# Reading an antibody interface with ribosomal protein eL14

The starting design is an antibody Fv that sits across a helix and neighbouring loops of its target, large ribosomal subunit protein eL14 from the Methanomada group. All structures and binding outcomes here are computed, not measured.

Target sequence: MPAIEVGRVCIKTAGREAGKVCVIVDILDKNFVIVDGLVKRRRCNIKHLEPTEKKVDIPKGASTEEVKLALDAAGLLKEE

Starting design: VH: EVQLVQSGAEVKKPGASVKVSCKASGYTFTSYAMHWVRQAPGQGLEWIGGILPFSGQTFYRRKFQGRVTMTADTSTSTVYMELSSLRSEDTAVYYCARADDVSDSYFAYWGQGTLVTVSS VL: DVQVTQSPSSLSASVGDRVTITCRSSQSVIDYYGDDELSWYLHKPGKAPQLLIYEASNRASGVPDRFSGSGSGTDFTLTISSLQPEDFATYYCQQHRKLPYTFGQGTKVEIK

Predicted starting complex, target first:
Amino acid sequence: MPAIEVGRVCIKTAGREAGKVCVIVDILDKNFVIVDGLVKRRRCNIKHLEPTEKKVDIPKGASTEEVKLALDAAGLLKEE
Amino acid sequence: EVQLVQSGAEVKKPGASVKVSCKASGYTFTSYAMHWVRQAPGQGLEWIGGILPFSGQTFYRRKFQGRVTMTADTSTSTVYMELSSLRSEDTAVYYCARADDVSDSYFAYWGQGTLVTVSS
Amino acid sequence: DVQVTQSPSSLSASVGDRVTITCRSSQSVIDYYGDDELSWYLHKPGKAPQLLIYEASNRASGVPDRFSGSGSGTDFTLTISSLQPEDFATYYCQQHRKLPYTFGQGTKVEIK
């Protein structure tokens, strides 16, 4: 199972945004992280994320633009 | 307070290269992209490219690919833009710019500009 | 690439006039969150560009109330409700939805 860490590319598994690609930008505690990407920056329960093998190279607290550009460079910023 | 301070004006001959610096302060340097925009005399604004300082990832407008190199030095919080094989049409004011904190890529912060003159 | 076209290229106006400038994008600039990735800048010779409007309609910090933005998707308008002496400048729209980021060609607002 891929590690829960800053830069980890995840798929949301619950809620209205289920199926959308996001990236962990901060780790708050054992249960919650901050995500951004194809979802608007928000606090998210780790149980609602499926971590992928992919990781992007961003710092903790990276801006939304940096997250989007990093995802774009990795070919992950695609809408259906 | 966010500040972007650029290096001074340059005069170059056709075929030469120029390297412009942009020193950032007042924010976490690696958390934001840095962009370069230019304006030639009598022309509009033109986006050249950008860099993610943390990873070193760059993005260049196609017309500049092969002639532009952007780098970042995180120890000095400075971004550099080098433009090679200069032509007279590269005469312009070059700006570094950073996007807003909470929104996407809108350029809220600009350097003071660096005039690069290419003349024979 | 996303093309952004401004109209008019220039205009002459007097202090106190209402001025409108339009910006048309070749593709929708609505992002993944439903926000318009379209901004407006003011530019005077010898100075850095100044952000006026972001996300189509939000005034940047310190920008006077006489500036307003409207529109969505592909068609946008910058309005100056009562032109002041300091507003004679060139105005640019810019899309940020897709790389390469692109500016409109500019609209020069001149004193009549």

Numbering is sequential along each chain. Both antibody chains meet the target's helical stretch from Glu65 to Ala73. The heavy chain also covers the target loop from Asp57 to Ser63, while the light chain reaches target Asp36 to Lys40, Leu77 and Glu79. Each candidate makes one replacement in the parent, the best design so far.

## 1. Heavy-chain His35Asn

Problem: His35, in CDR-H1, rests against target Glu65 and hydrogen-bonds to it. Is any binding penalty predicted from His35Asn?

Solution: Yes, a large one. No reliable bound structure emerges. Asparagine can donate hydrogen bonds but may be too short to reach this carboxylate.

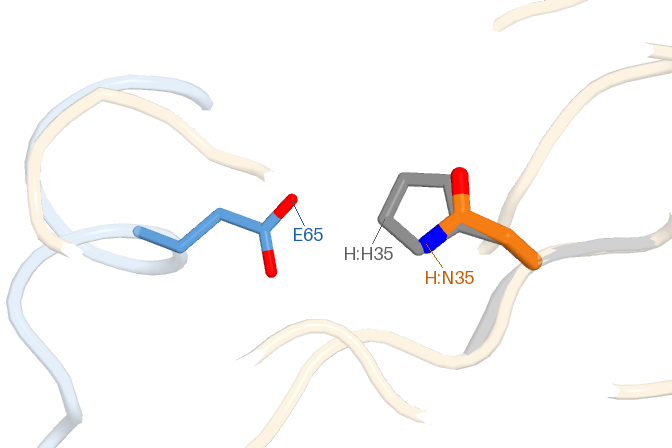
Heavy-chain His35Asn overlaid on the parent's pose by target Glu65, with the old side chain gray, the new one orange and the target blue. These views use one predicted model apiece and draw its polar contacts as dashes; the description keeps to bonds found in a majority of the models.

## 2. Heavy-chain Ser55Thr

Problem: Ser55, in CDR-H2, touches target Asp57. What would you expect Ser55Thr to do to binding strength, if anything?

Solution: Probably weaken it greatly, as the model finds no dependable placement. The added methyl group may crowd the target loop.

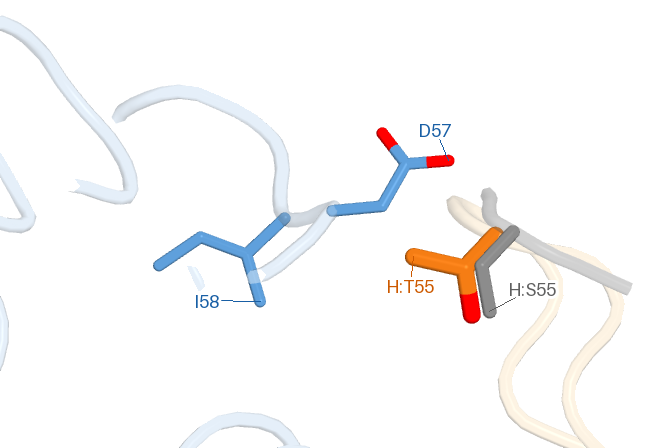
Heavy-chain Ser55Thr overlaid on the parent's pose by target Asp57 and Ile58.

## 3. Heavy-chain Leu52Ile

Problem: Leu52, in CDR-H2, lies against Glu66, Leu69 and Ala70 of the target helix. Does Leu52Ile make a better predicted binder?

Solution: No, a far worse one, with no clear binding geometry. Isoleucine is equally large but branches nearer the backbone, which suggests that shape matters here.

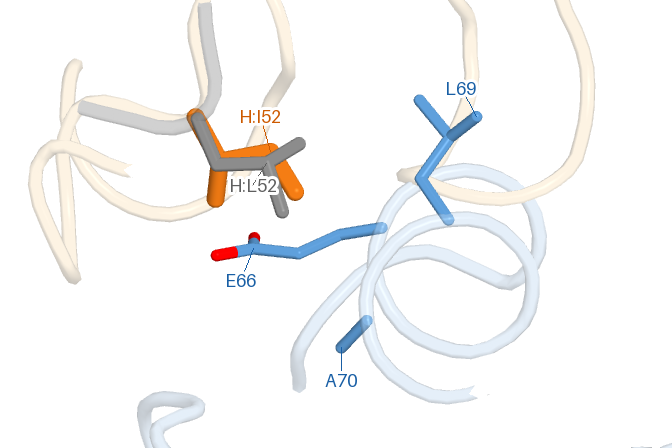
Heavy-chain Leu52Ile overlaid on the parent's pose by target Glu66, Leu69 and Ala70.

## 4. Heavy-chain Thr30Tyr

Problem: Thr30, in CDR-H1, only grazes target Pro59 and Glu66. True or false: the Thr30Tyr candidate is predicted to bind less tightly than the parent.

Solution: True, by a wide margin. Its position on the target is uncertain. A bulky ring may fit poorly at this edge.

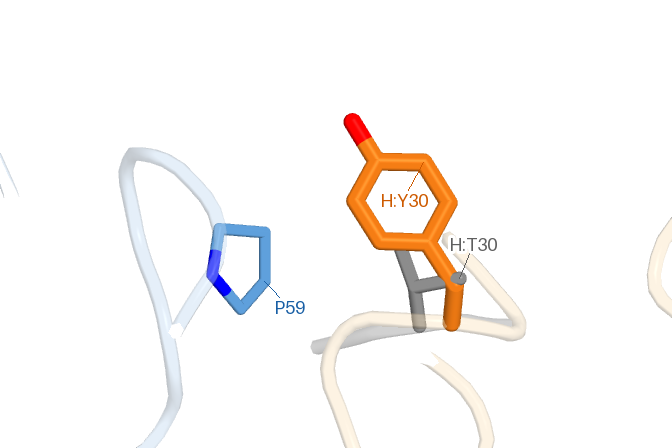
Heavy-chain Thr30Tyr overlaid on the parent's pose by target Pro59.

## 5. Light-chain Arg97His

Problem: Arg97, in CDR-L3, forms a salt bridge with target Glu79. Say whether Arg97His hurts or helps predicted binding.

Solution: It hurts badly, and no convincing complex results. Histidine, shorter and mostly neutral, probably cannot maintain the bridge.

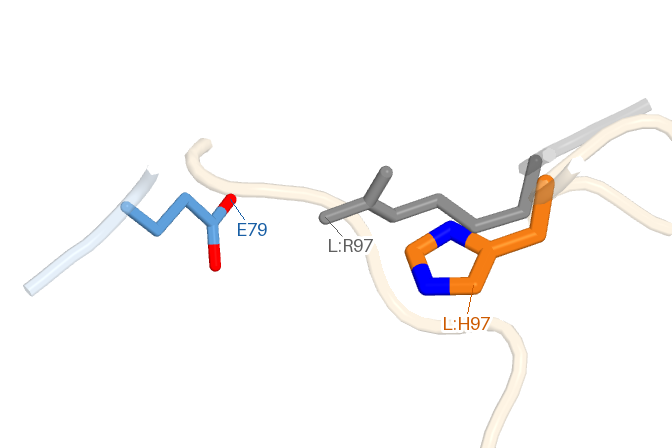
Light-chain Arg97His overlaid on the parent's pose by target Glu79.

## 6. Light-chain Tyr33His

Problem: Tyr33, in CDR-L1, touches target Val39 and Lys40 and hydrogen-bonds to target Asp36 and the backbone of Gly37 and Val39. Tyr33His: keep or toss, on predicted binding?

Solution: Keep; predicted binding improves greatly, and this candidate becomes the parent. His33 still touches target Val39 and Lys40 but lacks tyrosine's hydrogen bonds. These contacts do not explain the gain, though a smaller ring may let the loops settle together more easily.

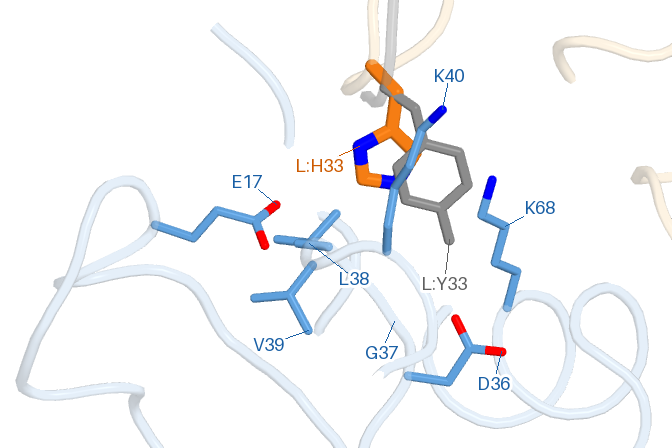
Light-chain Tyr33His with target Asp36, Gly37, Leu38, Val39 and Lys40.

## 7. Heavy-chain Phe59Glu

Problem: Phe59, in CDR-H2, covers target Leu69 and Ala73. Does Phe59Glu carry any computed binding penalty?

Solution: Yes, a severe one. The candidate cannot be placed reliably. Putting a charge on this nonpolar patch of helix is probably costly.

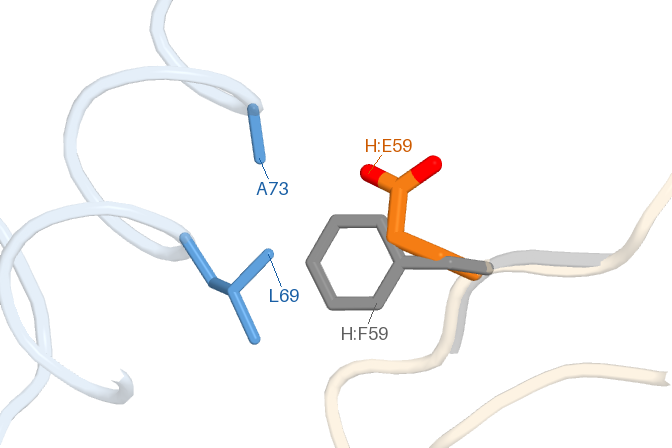
Heavy-chain Phe59Glu overlaid on the parent's pose by target Leu69 and Ala73.

## 8. Heavy-chain Tyr32Ser

Problem: Tyr32, in CDR-H1, leans on target Ser63. How would you expect Tyr32Ser to affect binding, if at all?

Solution: It is predicted to weaken it. Serine merely brushes target Ser63 and Glu66, and the parent's salt bridge between light-chain Asp31 and target Lys68 disappears. The ring may help steady the whole Fv on the target.

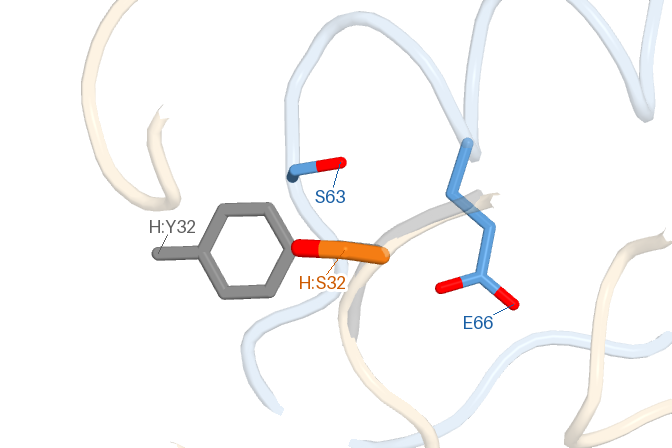
Heavy-chain Tyr32Ser with target Ser63 and Glu66.

## 9. Heavy-chain Ser31Gln

Problem: Ser31, in CDR-H1, hydrogen-bonds through its backbone to target Ser63. Does Ser31Gln make this a better binder in the model?

Solution: Yes, it does, and it joins light-chain Tyr33His in the parent. Gln31 retains those backbone bonds, adds a hydrogen bond to the backbone of target Lys60, and lies along target Gly61 and Ala62. Its longer polar side chain probably reaches loop backbone that serine cannot.

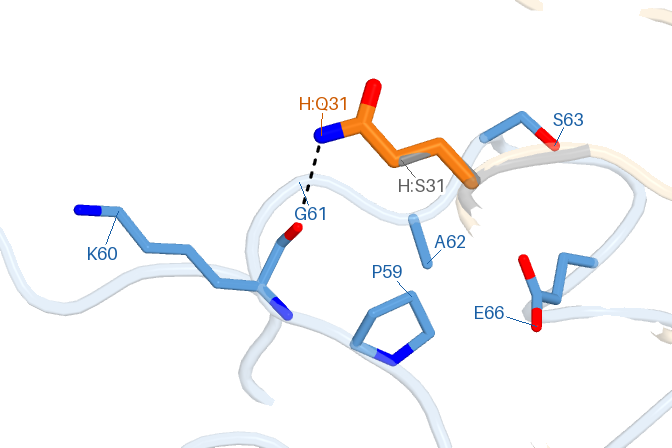
Heavy-chain Ser31Gln with target Lys60, Gly61, Ala62 and Ser63.

## 10. Light-chain Tyr101Ile

Problem: Tyr101, in CDR-L3, hydrogen-bonds to target Glu65. True or false: the Tyr101Ile candidate has weaker modelled binding than the parent.

Solution: True, far weaker, with no trustworthy bound arrangement. Isoleucine has no hydroxyl, so the target carboxylate presumably loses a partner.

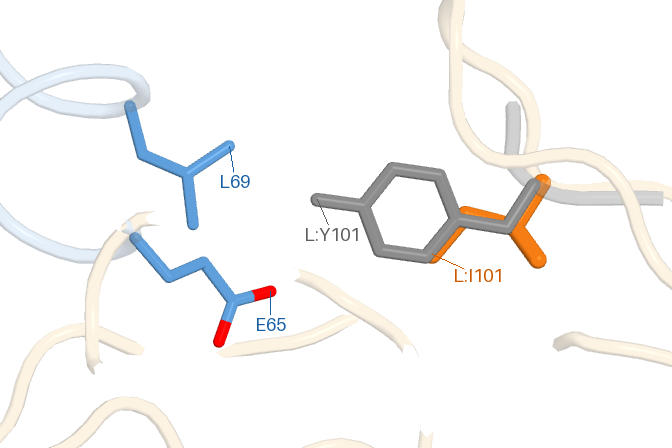
Light-chain Tyr101Ile overlaid on the parent's pose by target Glu65 and Leu69.

## 11. Light-chain Leu99Phe

Problem: Leu99, in CDR-L3, sits against target Leu69. Say whether Leu99Phe hurts or helps computed binding.

Solution: It hurts greatly. Phenylalanine still meets target Leu69, but light-chain Tyr32 loses contact with target Leu77. The extra bulk may shift the neighbouring packing.

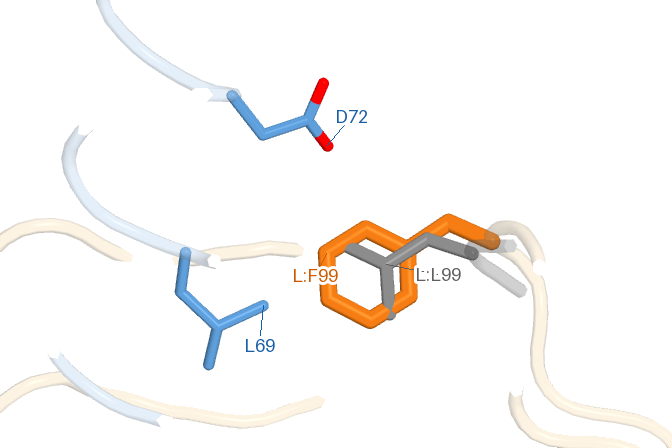
Light-chain Leu99Phe with target Leu69 and Asp72.

## 12. Heavy-chain Phe59Leu

Problem: The ring of Phe59 spans target Leu69 and Ala73. Phe59Leu: keep or toss, on modelled binding?

Solution: Toss; modelled binding worsens sharply, and the placement is unreliable. Being nonpolar is apparently not enough here, and the broad, flat ring may be needed.

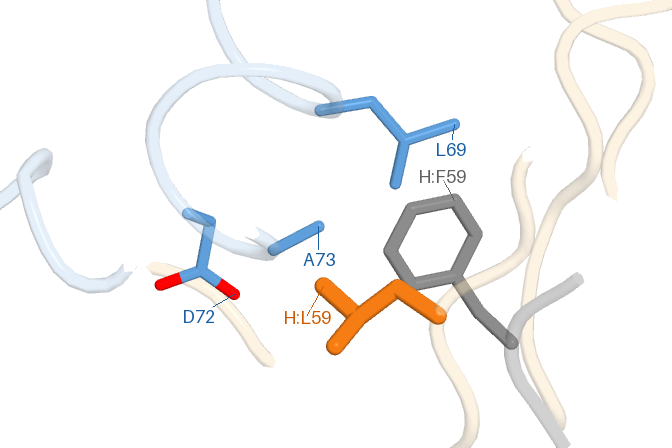
Heavy-chain Phe59Leu with target Leu69, Asp72 and Ala73.

## 13. Heavy-chain Phe54Glu

Problem: Phe54, in CDR-H2, nestles against target Asp57, Ile58 and Pro59. Any predicted binding penalty from Phe54Glu?

Solution: Yes, a steep one, with no well-defined complex. Glutamate probably gives up the ring's packing and may also repel target Asp57.

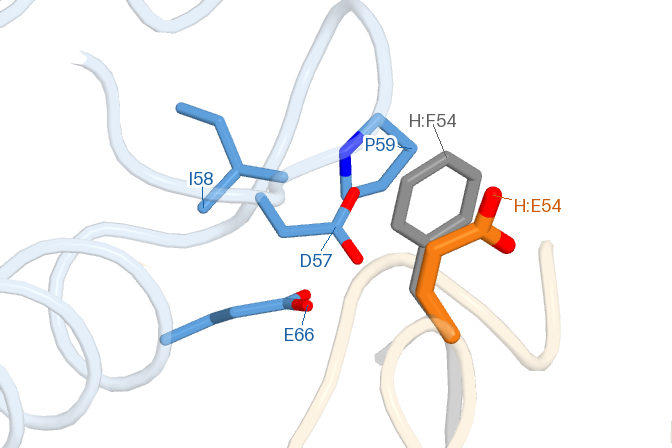
Heavy-chain Phe54Glu overlaid on the parent's pose by target Asp57, Ile58 and Pro59.

## 14. Light-chain Tyr32Phe

Problem: Tyr32, in CDR-L1, contacts target Leu38, Leu77 and Glu79. What would you expect Tyr32Phe to do to binding, if anything?

Solution: Probably nothing; predicted binding is about the same, so the parent stays. Phenylalanine retains those contacts and adds target Lys68, while light-chain His33 loses a hydrogen bond that it makes in this parent to the backbone of target Leu38. The ring seems to matter more than its hydroxyl.

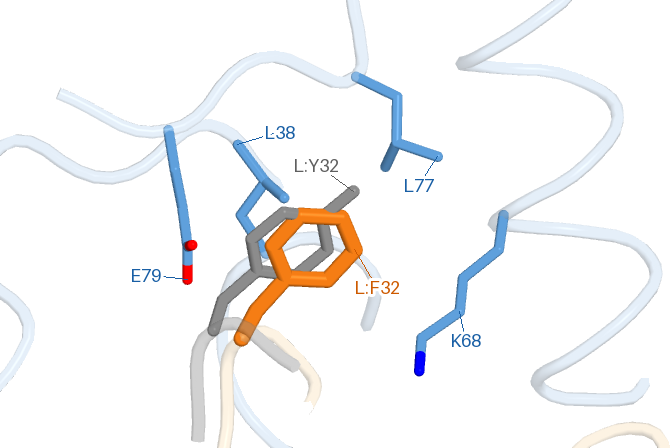
Light-chain Tyr32Phe with target Leu38, Lys68, Leu77 and Glu79.

## 15. Light-chain Tyr101Asp

Problem: Tyr101 donates a hydrogen bond to target Glu65. Does Tyr101Asp make a better predicted binder?

Solution: No, a much worse one, whose bound position is unresolved. Like isoleucine, aspartate cannot replace the donor, and its charge probably repels the glutamate.

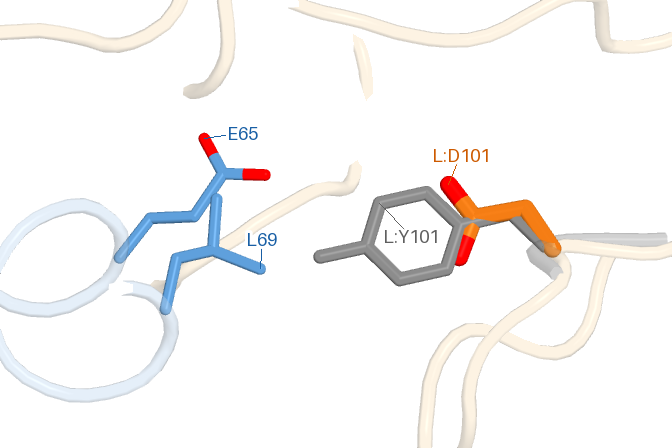
Light-chain Tyr101Asp overlaid on the parent's pose by target Glu65 and Leu69.

## 16. Heavy-chain Thr30Trp

Problem: Thr30 makes only glancing contact with target Pro59 and Glu66. True or false: the Thr30Trp candidate is expected to bind less tightly than the parent.

Solution: True, its predicted binding is weaker. Tryptophan does settle against target Pro59, so the contacts leave the loss unexplained. As with tyrosine, accommodating a large ring may cost more than it returns.

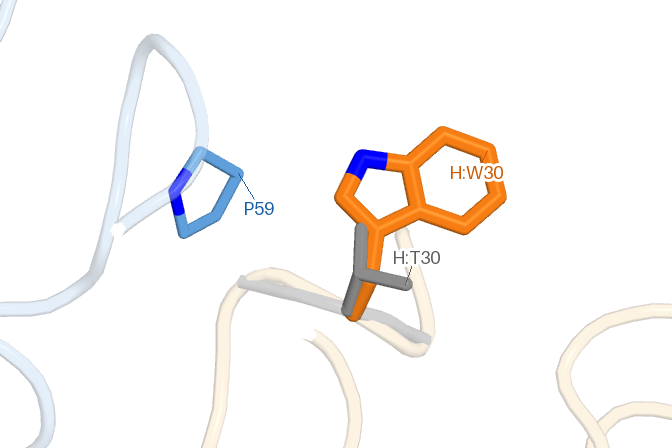
Heavy-chain Thr30Trp with target Pro59.

## 17. Heavy-chain Phe54Trp

Problem: Phe54 fits against the target loop at Asp57, Ile58 and Pro59. Say whether Phe54Trp hurts or helps modelled binding.

Solution: It hurts severely, leaving no credible placement. Tryptophan is aromatic too, but its double ring may be too large for this site.

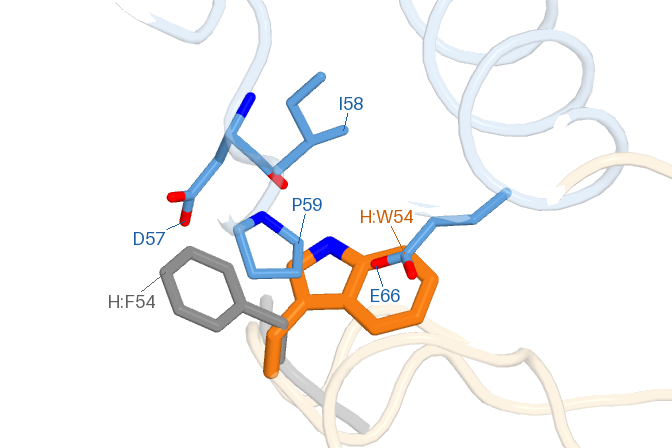
Heavy-chain Phe54Trp overlaid on the parent's pose by target Asp57, Ile58 and Pro59.

## 18. Heavy-chain Phe59Tyr

Problem: Phe59 rests on target Leu69 and Ala73. Phe59Tyr: keep or toss, on computed binding?

Solution: Toss; computed binding worsens, though less than with glutamate or leucine. Tyrosine retains both contacts and adds a hydrogen bond to the backbone of target Leu69. That bond may not repay the cost of stripping water from the hydroxyl.

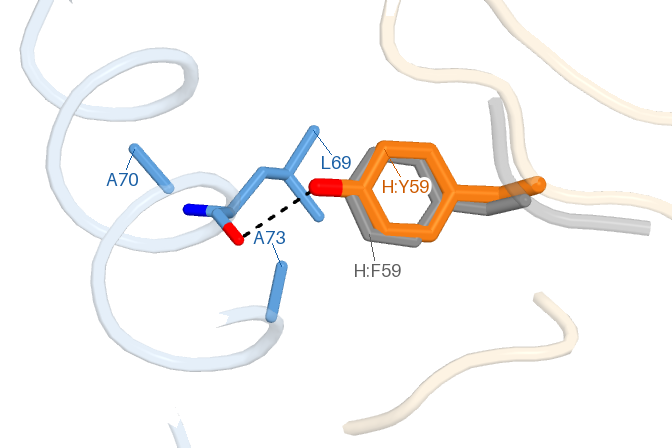
Heavy-chain Phe59Tyr with target Leu69, Ala70 and Ala73.

## What this target wants

The best design carries light-chain Tyr33His and heavy-chain Ser31Gln. Its interface is modelled with confidence, and it is predicted to bind far better than the start.

Final design: VH: EVQLVQSGAEVKKPGASVKVSCKASGYTFTQYAMHWVRQAPGQGLEWIGGILPFSGQTFYRRKFQGRVTMTADTSTSTVYMELSSLRSEDTAVYYCARADDVSDSYFAYWGQGTLVTVSS VL: DVQVTQSPSSLSASVGDRVTITCRSSQSVIDYHGDDELSWYLHKPGKAPQLLIYEASNRASGVPDRFSGSGSGTDFTLTISSLQPEDFATYYCQQHRKLPYTFGQGTKVEIK

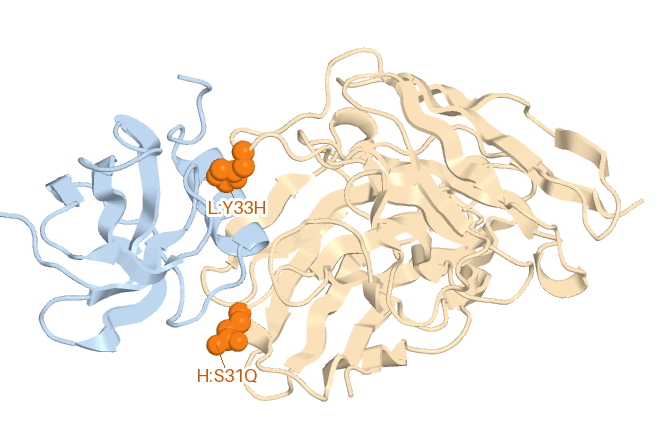
The whole final complex, with the target pale blue, the binder pale orange, and light-chain His33 and heavy-chain Gln31 as orange spheres.

On the target helix, the predictions favor hydrogen-bond donors that reach Glu65, namely heavy-chain His35 and light-chain Tyr101. Around target Leu69 they favor closely fitted nonpolar side chains: heavy-chain Leu52 and Phe59, and light-chain Leu99.

Along the target loop from Asp57 to Ser63, the preferred heavy-chain residues are a long, polar Gln31, aromatic Tyr32 and Phe54, and compact Thr30 and Ser55. Near target Leu38, light-chain position 32 accepts tyrosine or phenylalanine, while position 33 prefers histidine, which in the final model hydrogen-bonds to the backbone of target Leu38 and Lys40. Salt bridges pair light-chain Arg97 with target Glu79, light-chain Asp31 and Glu37 with target Lys68, and light-chain Asp35 with target Lys40, although only the arginine is tested by a replacement.

The predictions argue against shortening the partners of the target's glutamates, exchanging interface rings for acids, and adding bulk to side chains that already fit. Even an extra methyl group or a shifted branch can sharply weaken predicted binding.